Researcher: The target is a DUF1870 domain-containing protein from Stenotrophomonas, possibly just one domain of it.

Target sequence: MNSKELQAARKLLMLEASEAAEFIGNVSVRSWQYWETGQRTIPADVIDRIGDLLRMRRDMIGAIDSAAPSGQLQLRYFSSLGEFRSAHADGTVLGWRLHQSAVAHFVGGGRAELA

Starting minibinder: MSYAEKLLEKILKFIKDERLKEAIEAAVRKRSKGLKGYFSELAEAIASLAKILFKEEKGEEVKEAKKFLAKELIKILSQ

Predicted complex (target, then binder):
């Protein structure tokens, strides 16, 4: 995974750079930005963690695509962590963003209406 | 019992093939070790179950388990 792929993956997961830095990298946002600009080598454990998130996203989407009935899905999209936690009390930033990212896939594919 | 454990238990009720049951249980165990600090137990369990179930194209019991999993995922994304 190169620096441009790291940035693309972060944006696909709907993570802010500060959130990725804290919850994936355990670093300052400045250090994360050095990875995304190619100024520093991305640590192998960071590559592994973002790869696992992408795989989880893909597997969840694929399961729905493969087995759900065709037609419109009625989904929720939470614009903030606070909103997400009102529905999912133990929700984490990464959990919230994964939820957003999966829902956005179906919105972008014309398969979802948001509540 | 966690929601992930409840989901696994329900999925395994659809499956009669002992080799497939063992593969599903192993996949869930492996995923739980890898991602614990960053994700809900539910998301890890669902990803593991999806990966195994959607590789298998056997019989009516796998088809029903896939439908159940998809329904649970839609429910999660609708709440």
């Amino acid at each position: 995974m190169n620096s441009k792929e790291l940035q693309a993956a972060r944006k696909l997961l709907m993570l802010e750079a500060s959130e990725a830095a804290e919850f994936i990298g355990n670093v300052s946002v400045r250090s994360w930005q050095y990875w995304e600009t190619g100024q520093r080598t991305i640590p192998a454990d960071v590559i592994d963690r973002i790869g696992d998130l992408l795989r989880m996203r893909r597997d969840m989407i694929g399961a729905i695509d493969s087995a759900a009935p065709s037609g419109q899905l009625q989904l929720r999209y939470f614009s903030s962590l606070g909103e997400f936690r009102s529905a999912h009390a133990d929700g984490t930033v990464l959990g919230w963003r994964l939820h957003q990212s999966a829902v956005a896939h179906f919105v972008g594919g014309g398969r979802a209406e948001l509540a | 019992m966690s929601y992930a454990e409840k989901l696994l238990e329900k999925i395994l009720k659809f499956i009669k093939d002992e080799r497939l049951k063992e593969a599903i249980e192993a996949a869930v165990r492996k995923r739980s070790k890898g991602l614990k600090g960053y994700f809900s137990e539910l998301a890890e369990a669902i990803a593991s179950l999806a990966k195994i179930l959607f590789k298998e194209e056997k019989g009516e019991e796998v088809k029903e388990a896939k439908k159940f999993l998809a329904k649970e995922l839609i429910k999660i994304l609708s709440q």

How does the binder sit?

Modeller: All structures and changes in binding here are predictions, not measurements. The binder's loop residue L35 and helix 3 residues A47, A50 and F54 lie along a target helix, meeting M56, D59, A63 and S66. In binder helix 4, L73, I74 and L77 cover target M60, I64, L73, H99 and V103, while L77 forms a backbone hydrogen bond with target R76.

Researcher: What does Y38->F + I74->K do?

Modeller: Binder Y38, in helix 3, has no steady contact, while I74 rests on target I64 and L73. The variant scores far below the starting design, with no reliable pose. Burying a charge in that hydrophobic patch may be costly, though the replacements are not separated.

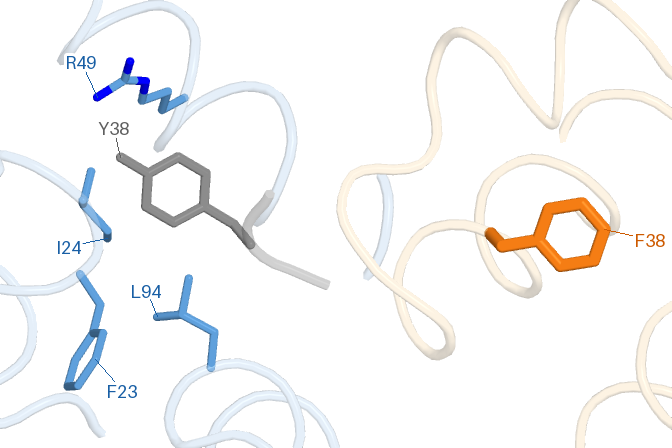
Y38->F, overlaid on the earlier pose, near target F23, I24, R49 and L94, with old side chains gray, new ones orange and target residues blue. These views use one predicted model apiece and draw its polar contacts as dashes; a bond that most other predictions lack is treated as absent in the text.

Researcher: And A47->K + A70->L + Q79->L?

Modeller: The alanines touch target M56 and A67 respectively, and the backbone of terminal Q79 bonds to target H88. This scores far below the start and finds no convincing placement. Longer side chains may crowd the alanine sites.

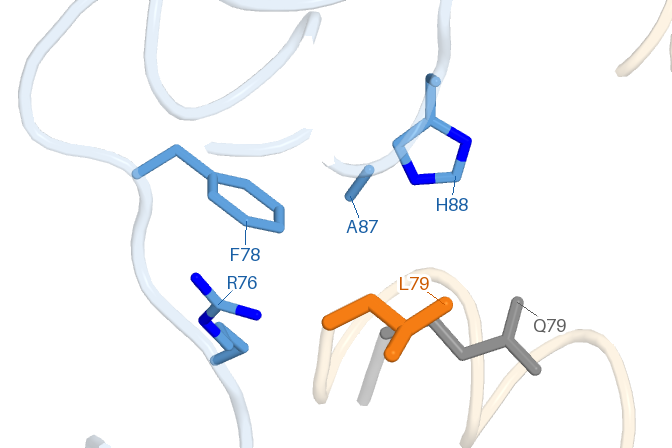
Q79->L near target R76, F78, A87 and H88.

Researcher: What about K67->L alone?

Modeller: Binder K67, in helix 4, only grazes target A67. The variant scores below the start, its pose uncertain. So faint a contact does not explain the loss.

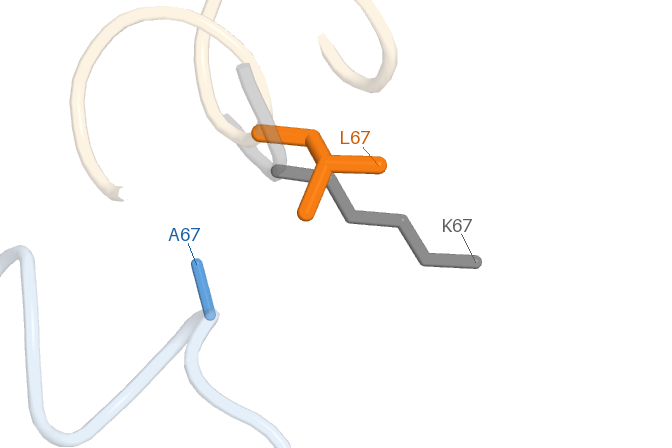
K67->L beside target A67.

Researcher: How does G34->I + F39->Y fare?

Modeller: Neither G34 in the loop nor F39 in helix 3 holds a steady contact. The pair scores above the start and becomes the incumbent, the design to beat. I34 leans on target R49, and Y39 lies against target F84, G95 and H99, hydrogen bonding to H99. Binder S32 also gains a bond to target D52. Both replacements plausibly add anchors.

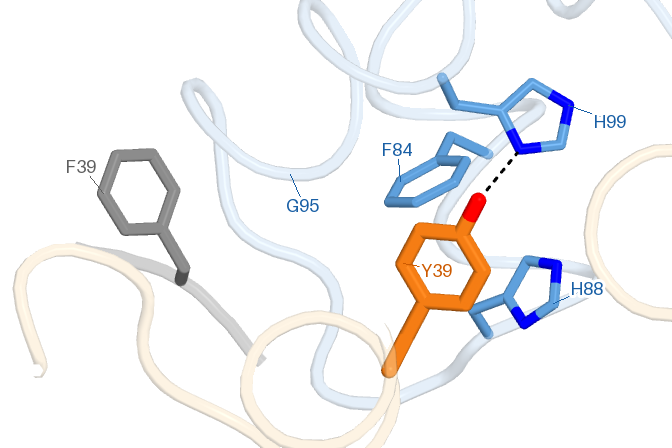
F39->Y, overlaid on the new pose, among target F84, H88, G95 and H99.

Researcher: Building on that, A47->Y + K51->P?

Modeller: Both sit in helix 3, A47 now brushing target M56 and D59, and K51 brushing D59. The result scores below the incumbent. Y47 reaches M56, but the binder loop loses contacts with target R49, D52 and L53. Proline may distort the helix, or tyrosine may be too bulky.

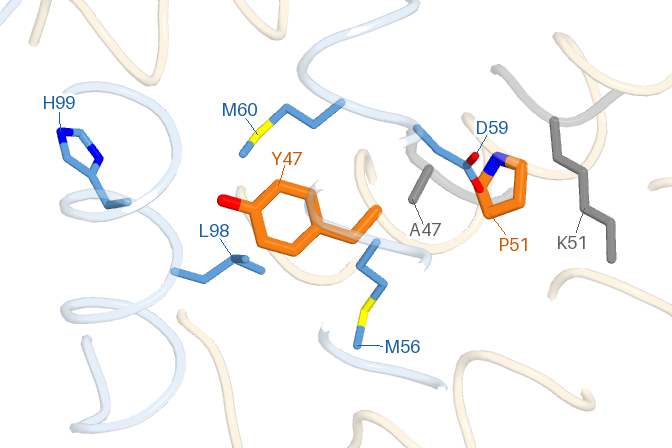
A47->Y + K51->P near target M56, D59, M60, L98 and H99.

Researcher: What happens with Y38->K + A43->F + K51->R?

Modeller: Y38's backbone bonds to target D90, A43 in helix 3 scarcely reaches target M60 and L98, and K51 skims D59. Scoring above the incumbent, this variant replaces it. K38 keeps the backbone bond, and F43 nestles against M60, L98 and H99, while R51 sits near the like-charged target R55. Filling a hydrophobic hollow with the ring is a plausible gain, but is not isolated.

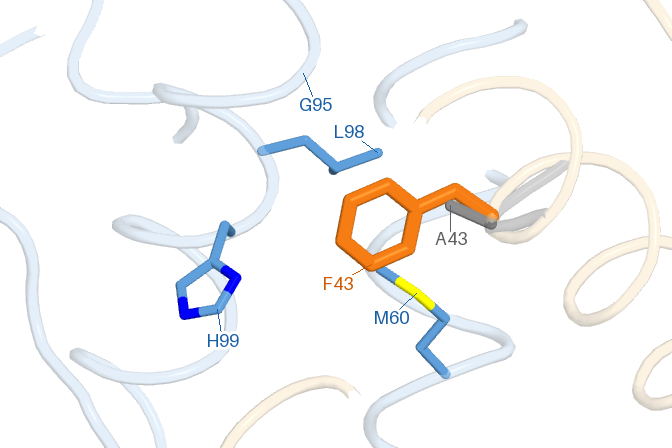
A43->F among target M60, G95, L98 and H99.

Researcher: Then K38->I + A47->F + F54->I?

Modeller: K38 has that bond to D90, A47 touches target M56, and F54 covers target A63 and S66. Together they score below the incumbent. F47 spreads over M56, M60 and L98, I54 meets G62 and A63, and binder F43 loses H99. The two rings may compete for room.

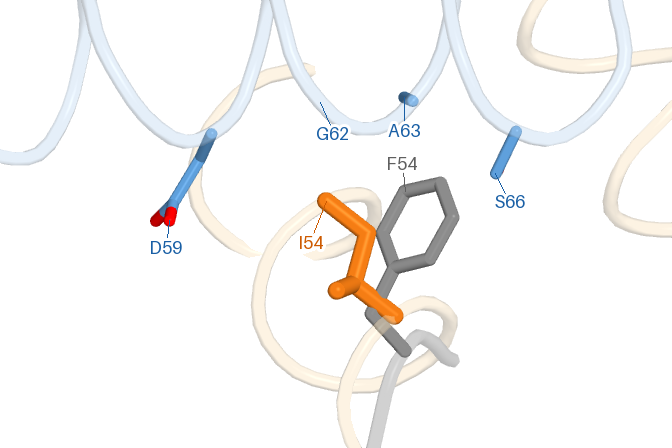
F54->I near target D59, G62, A63 and S66.

Researcher: What of Y39->P + R51->K + K67->R?

Modeller: Y39 contacts target F84 and H88 and bonds to H99; R51 is near R55, and K67 grazes A67. This one scores far below the incumbent. P39 faces target L53, M56 and L94 instead, and binder S32 and I34 lose contacts. Losing the aromatic anchor probably contributes.

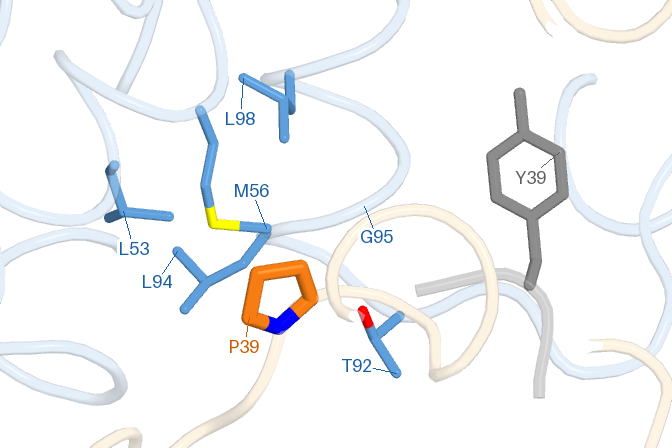
Y39->P, overlaid on the new pose, near target L53, M56, L94 and L98.

Researcher: And K36->E + F43->H?

Modeller: Loop residue K36 lightly touches target T92, and F43 fills the site at M60, L98 and H99. The variant scores far below the incumbent. H43 retains only M60, E36 has no steady partner, and the loop loses contacts. Histidine may be too polar for this hollow, though the charge reversal could also matter.

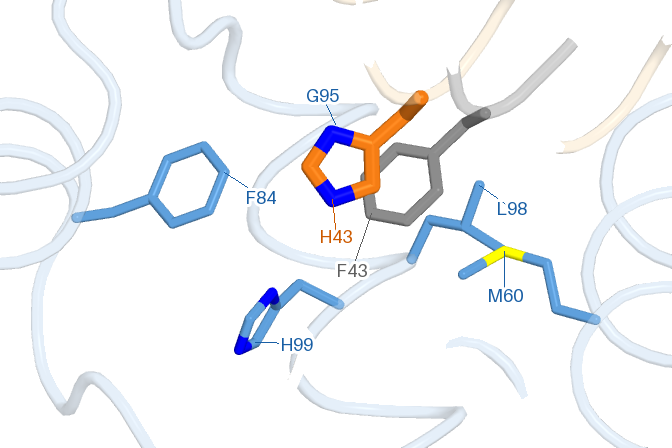
F43->H among target M60, F84, L98 and H99.

Researcher: How about L35->I + K38->R + L69->T?

Modeller: L35 sits against target M56, L94 and L98, K38 bonds to D90, and L69 in helix 4 has no steady target contact. The trio scores far below the incumbent, without a dependable pose. Isoleucine's branching may fit poorly, or threonine may weaken the binder's fold.

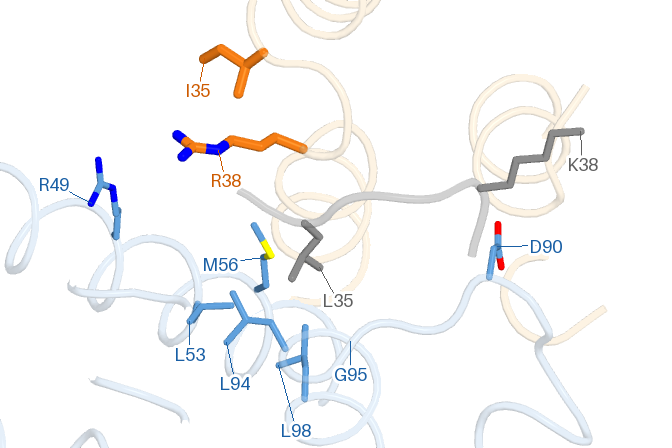
L35->I + K38->R, overlaid on the earlier pose, near target M56, D90, L94 and L98.

Researcher: What does the reversal I34->G show?

Modeller: I34 lies against target R49, L53 and L94. With glycine back, the design scores far below the incumbent. Those contacts vanish, along with the bond from binder S32 to D52 and L35's hold on M56 and L94. This single replacement suggests that isoleucine steadies the whole loop on the target.

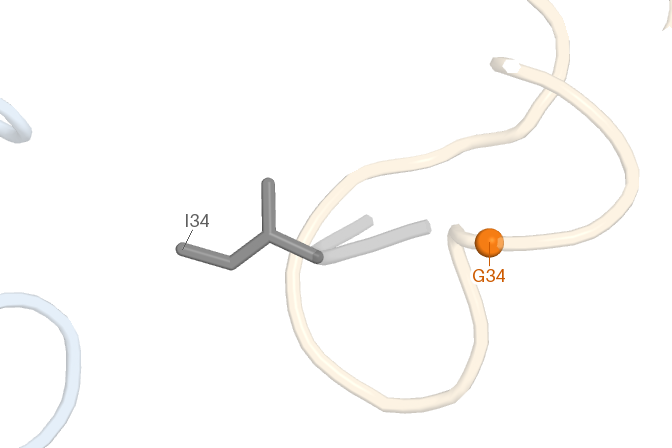
I34->G, overlaid on the new pose, with no target residue close enough to draw.

Researcher: And R51->K + K67->I?

Modeller: R51 neighbours target R55, and K67 is barely in reach of target A67. The variant scores about level with the incumbent, which stays. K51 just brushes D59 and I67 just brushes A67, so both positions seem peripheral.

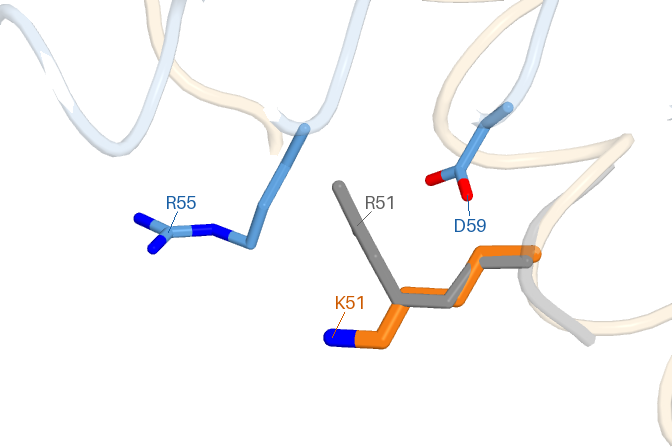
R51->K near target R55 and D59.

Researcher: What comes of S32->N + L35->F + L77->F?

Modeller: S32 bonds to target D52, L35 contacts M56, L94 and L98, and L77 contacts H99, A102 and V103. The combination scores far below the incumbent. F77 adds target M60 and I64, but N32 loses D52, and binder I34 loses R49 and L94. Extra bulk may unseat the loop.

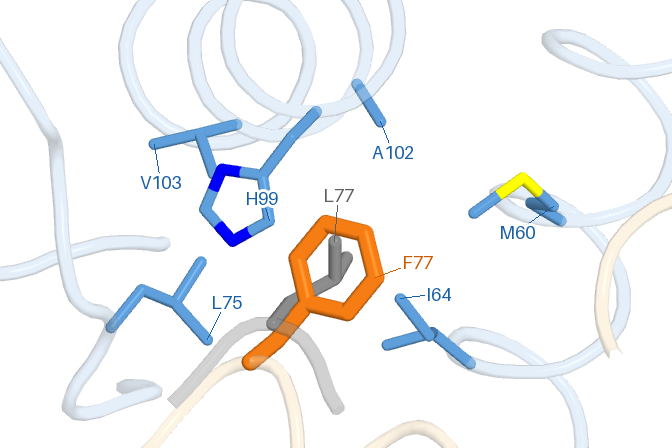
L77->F among target M60, I64, H99 and V103.

Researcher: And F43->T + L73->Y + Q79->N?

Modeller: F43 occupies its hollow, binder L73 covers target M60 and I64, and Q79's backbone bonds to target R76 and H88. Here the design scores far below the incumbent. The pose shifts: Y73 keeps its partners, but T43 makes only glancing contacts and N79 loses H88. Threonine probably leaves the hollow underfilled.

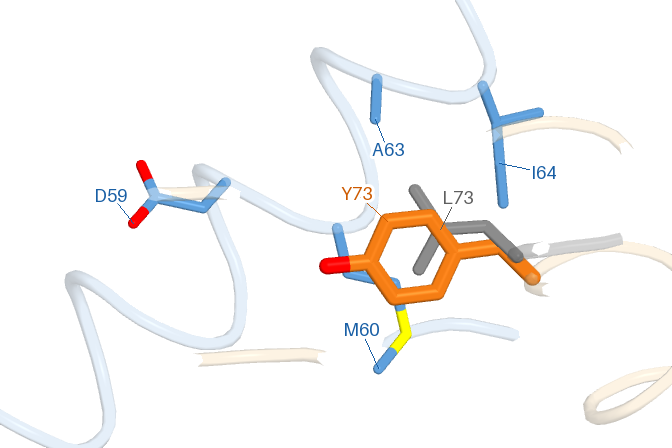
L73->Y near target D59, M60, A63 and I64.

Researcher: What does A47->S do?

Modeller: A47 rests on target M56. Serine scores above the incumbent and is carried forward. It keeps M56 and hydrogen bonds to target D59, while binder R51 settles against R55. A small hydroxyl apparently satisfies the carboxylate without the crowding suspected for lysine, tyrosine and phenylalanine.

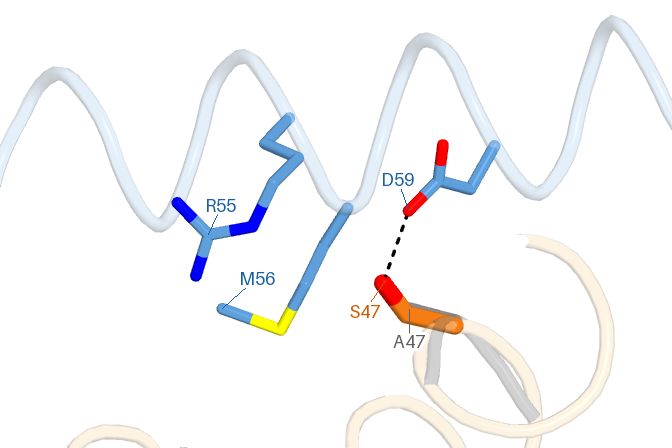
A47->S beside target R55, M56 and D59.

Researcher: How does E44->V + R51->N + L77->W compare?

Modeller: E44, in helix 3, touches target M56, R51 touches R55 and D59, and L77 meets H99 and V103. The variant scores far below the incumbent, and no trustworthy pose emerges. Tryptophan may be too large, but the cause is unresolved.

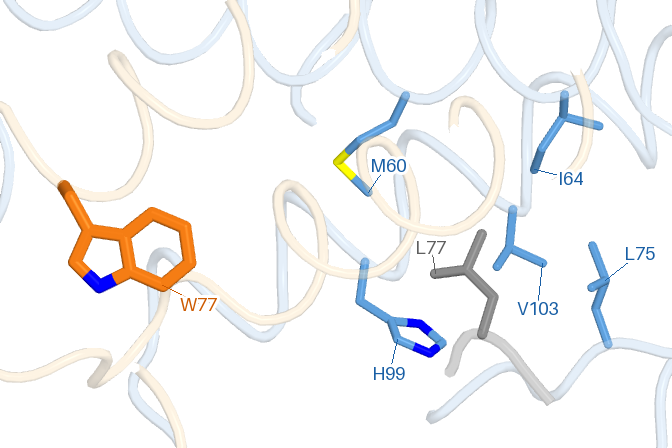
L77->W, overlaid on the earlier pose, near target M60, I64, H99 and V103.

Researcher: And K38->Y + Y39->F + R51->K?

Modeller: K38 bonds to target D90, Y39 contacts F84, H88 and H99, and R51 contacts R55 and D59. This scores far below the incumbent. Neither Y38 nor F39 holds a steady contact, and K51 only skims D59. The tyrosine hydroxyl may help seat position 39, though it is never tested alone.

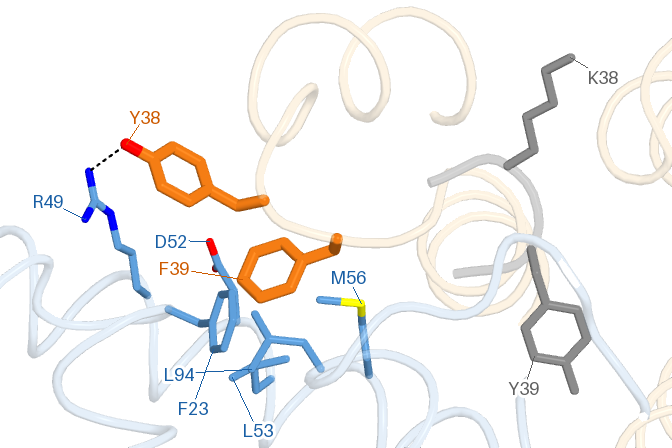
K38->Y + Y39->F, overlaid on the new pose, near target F23, R49, L53 and L94.

Researcher: Which design is best overall?

Modeller: The one carrying G34->I + Y38->K + F39->Y + A43->F + A47->S + K51->R. It scores far above the start, with a confidently predicted interface.

Final sequence: MSYAEKLLEKILKFIKDERLKEAIEAAVRKRSKILKGKYSELFEAISSLARILFKEEKGEEVKEAKKFLAKELIKILSQ

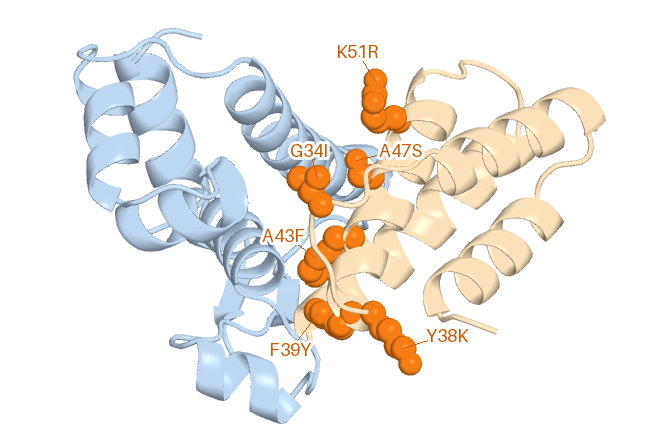
The final complex, target pale blue and binder pale orange, with changed side chains as orange spheres.

Researcher: So what does this target want?

Modeller: The predictions favor a hydrophobic loop anchor, binder I34 with L35, on target L53, M56 and L94, and S32 bonding to target D52. In helix 3 they favor tyrosine at 39 against target F84, H88 and H99, phenylalanine at 43 against M60, L98 and H99, and serine at 47 for D59. Binder F54, L73, I74 and L77 continue the nonpolar surface, with L77's backbone bonded to target R76.

Only positions 34 and 47 have their benefit isolated. The predictions argue against glycine at 34 and, less directly, leucine at 67. Combined replacements suggest avoiding bulk at 47 and 77, polar side chains at 43, charge at 74 and proline in helix 3.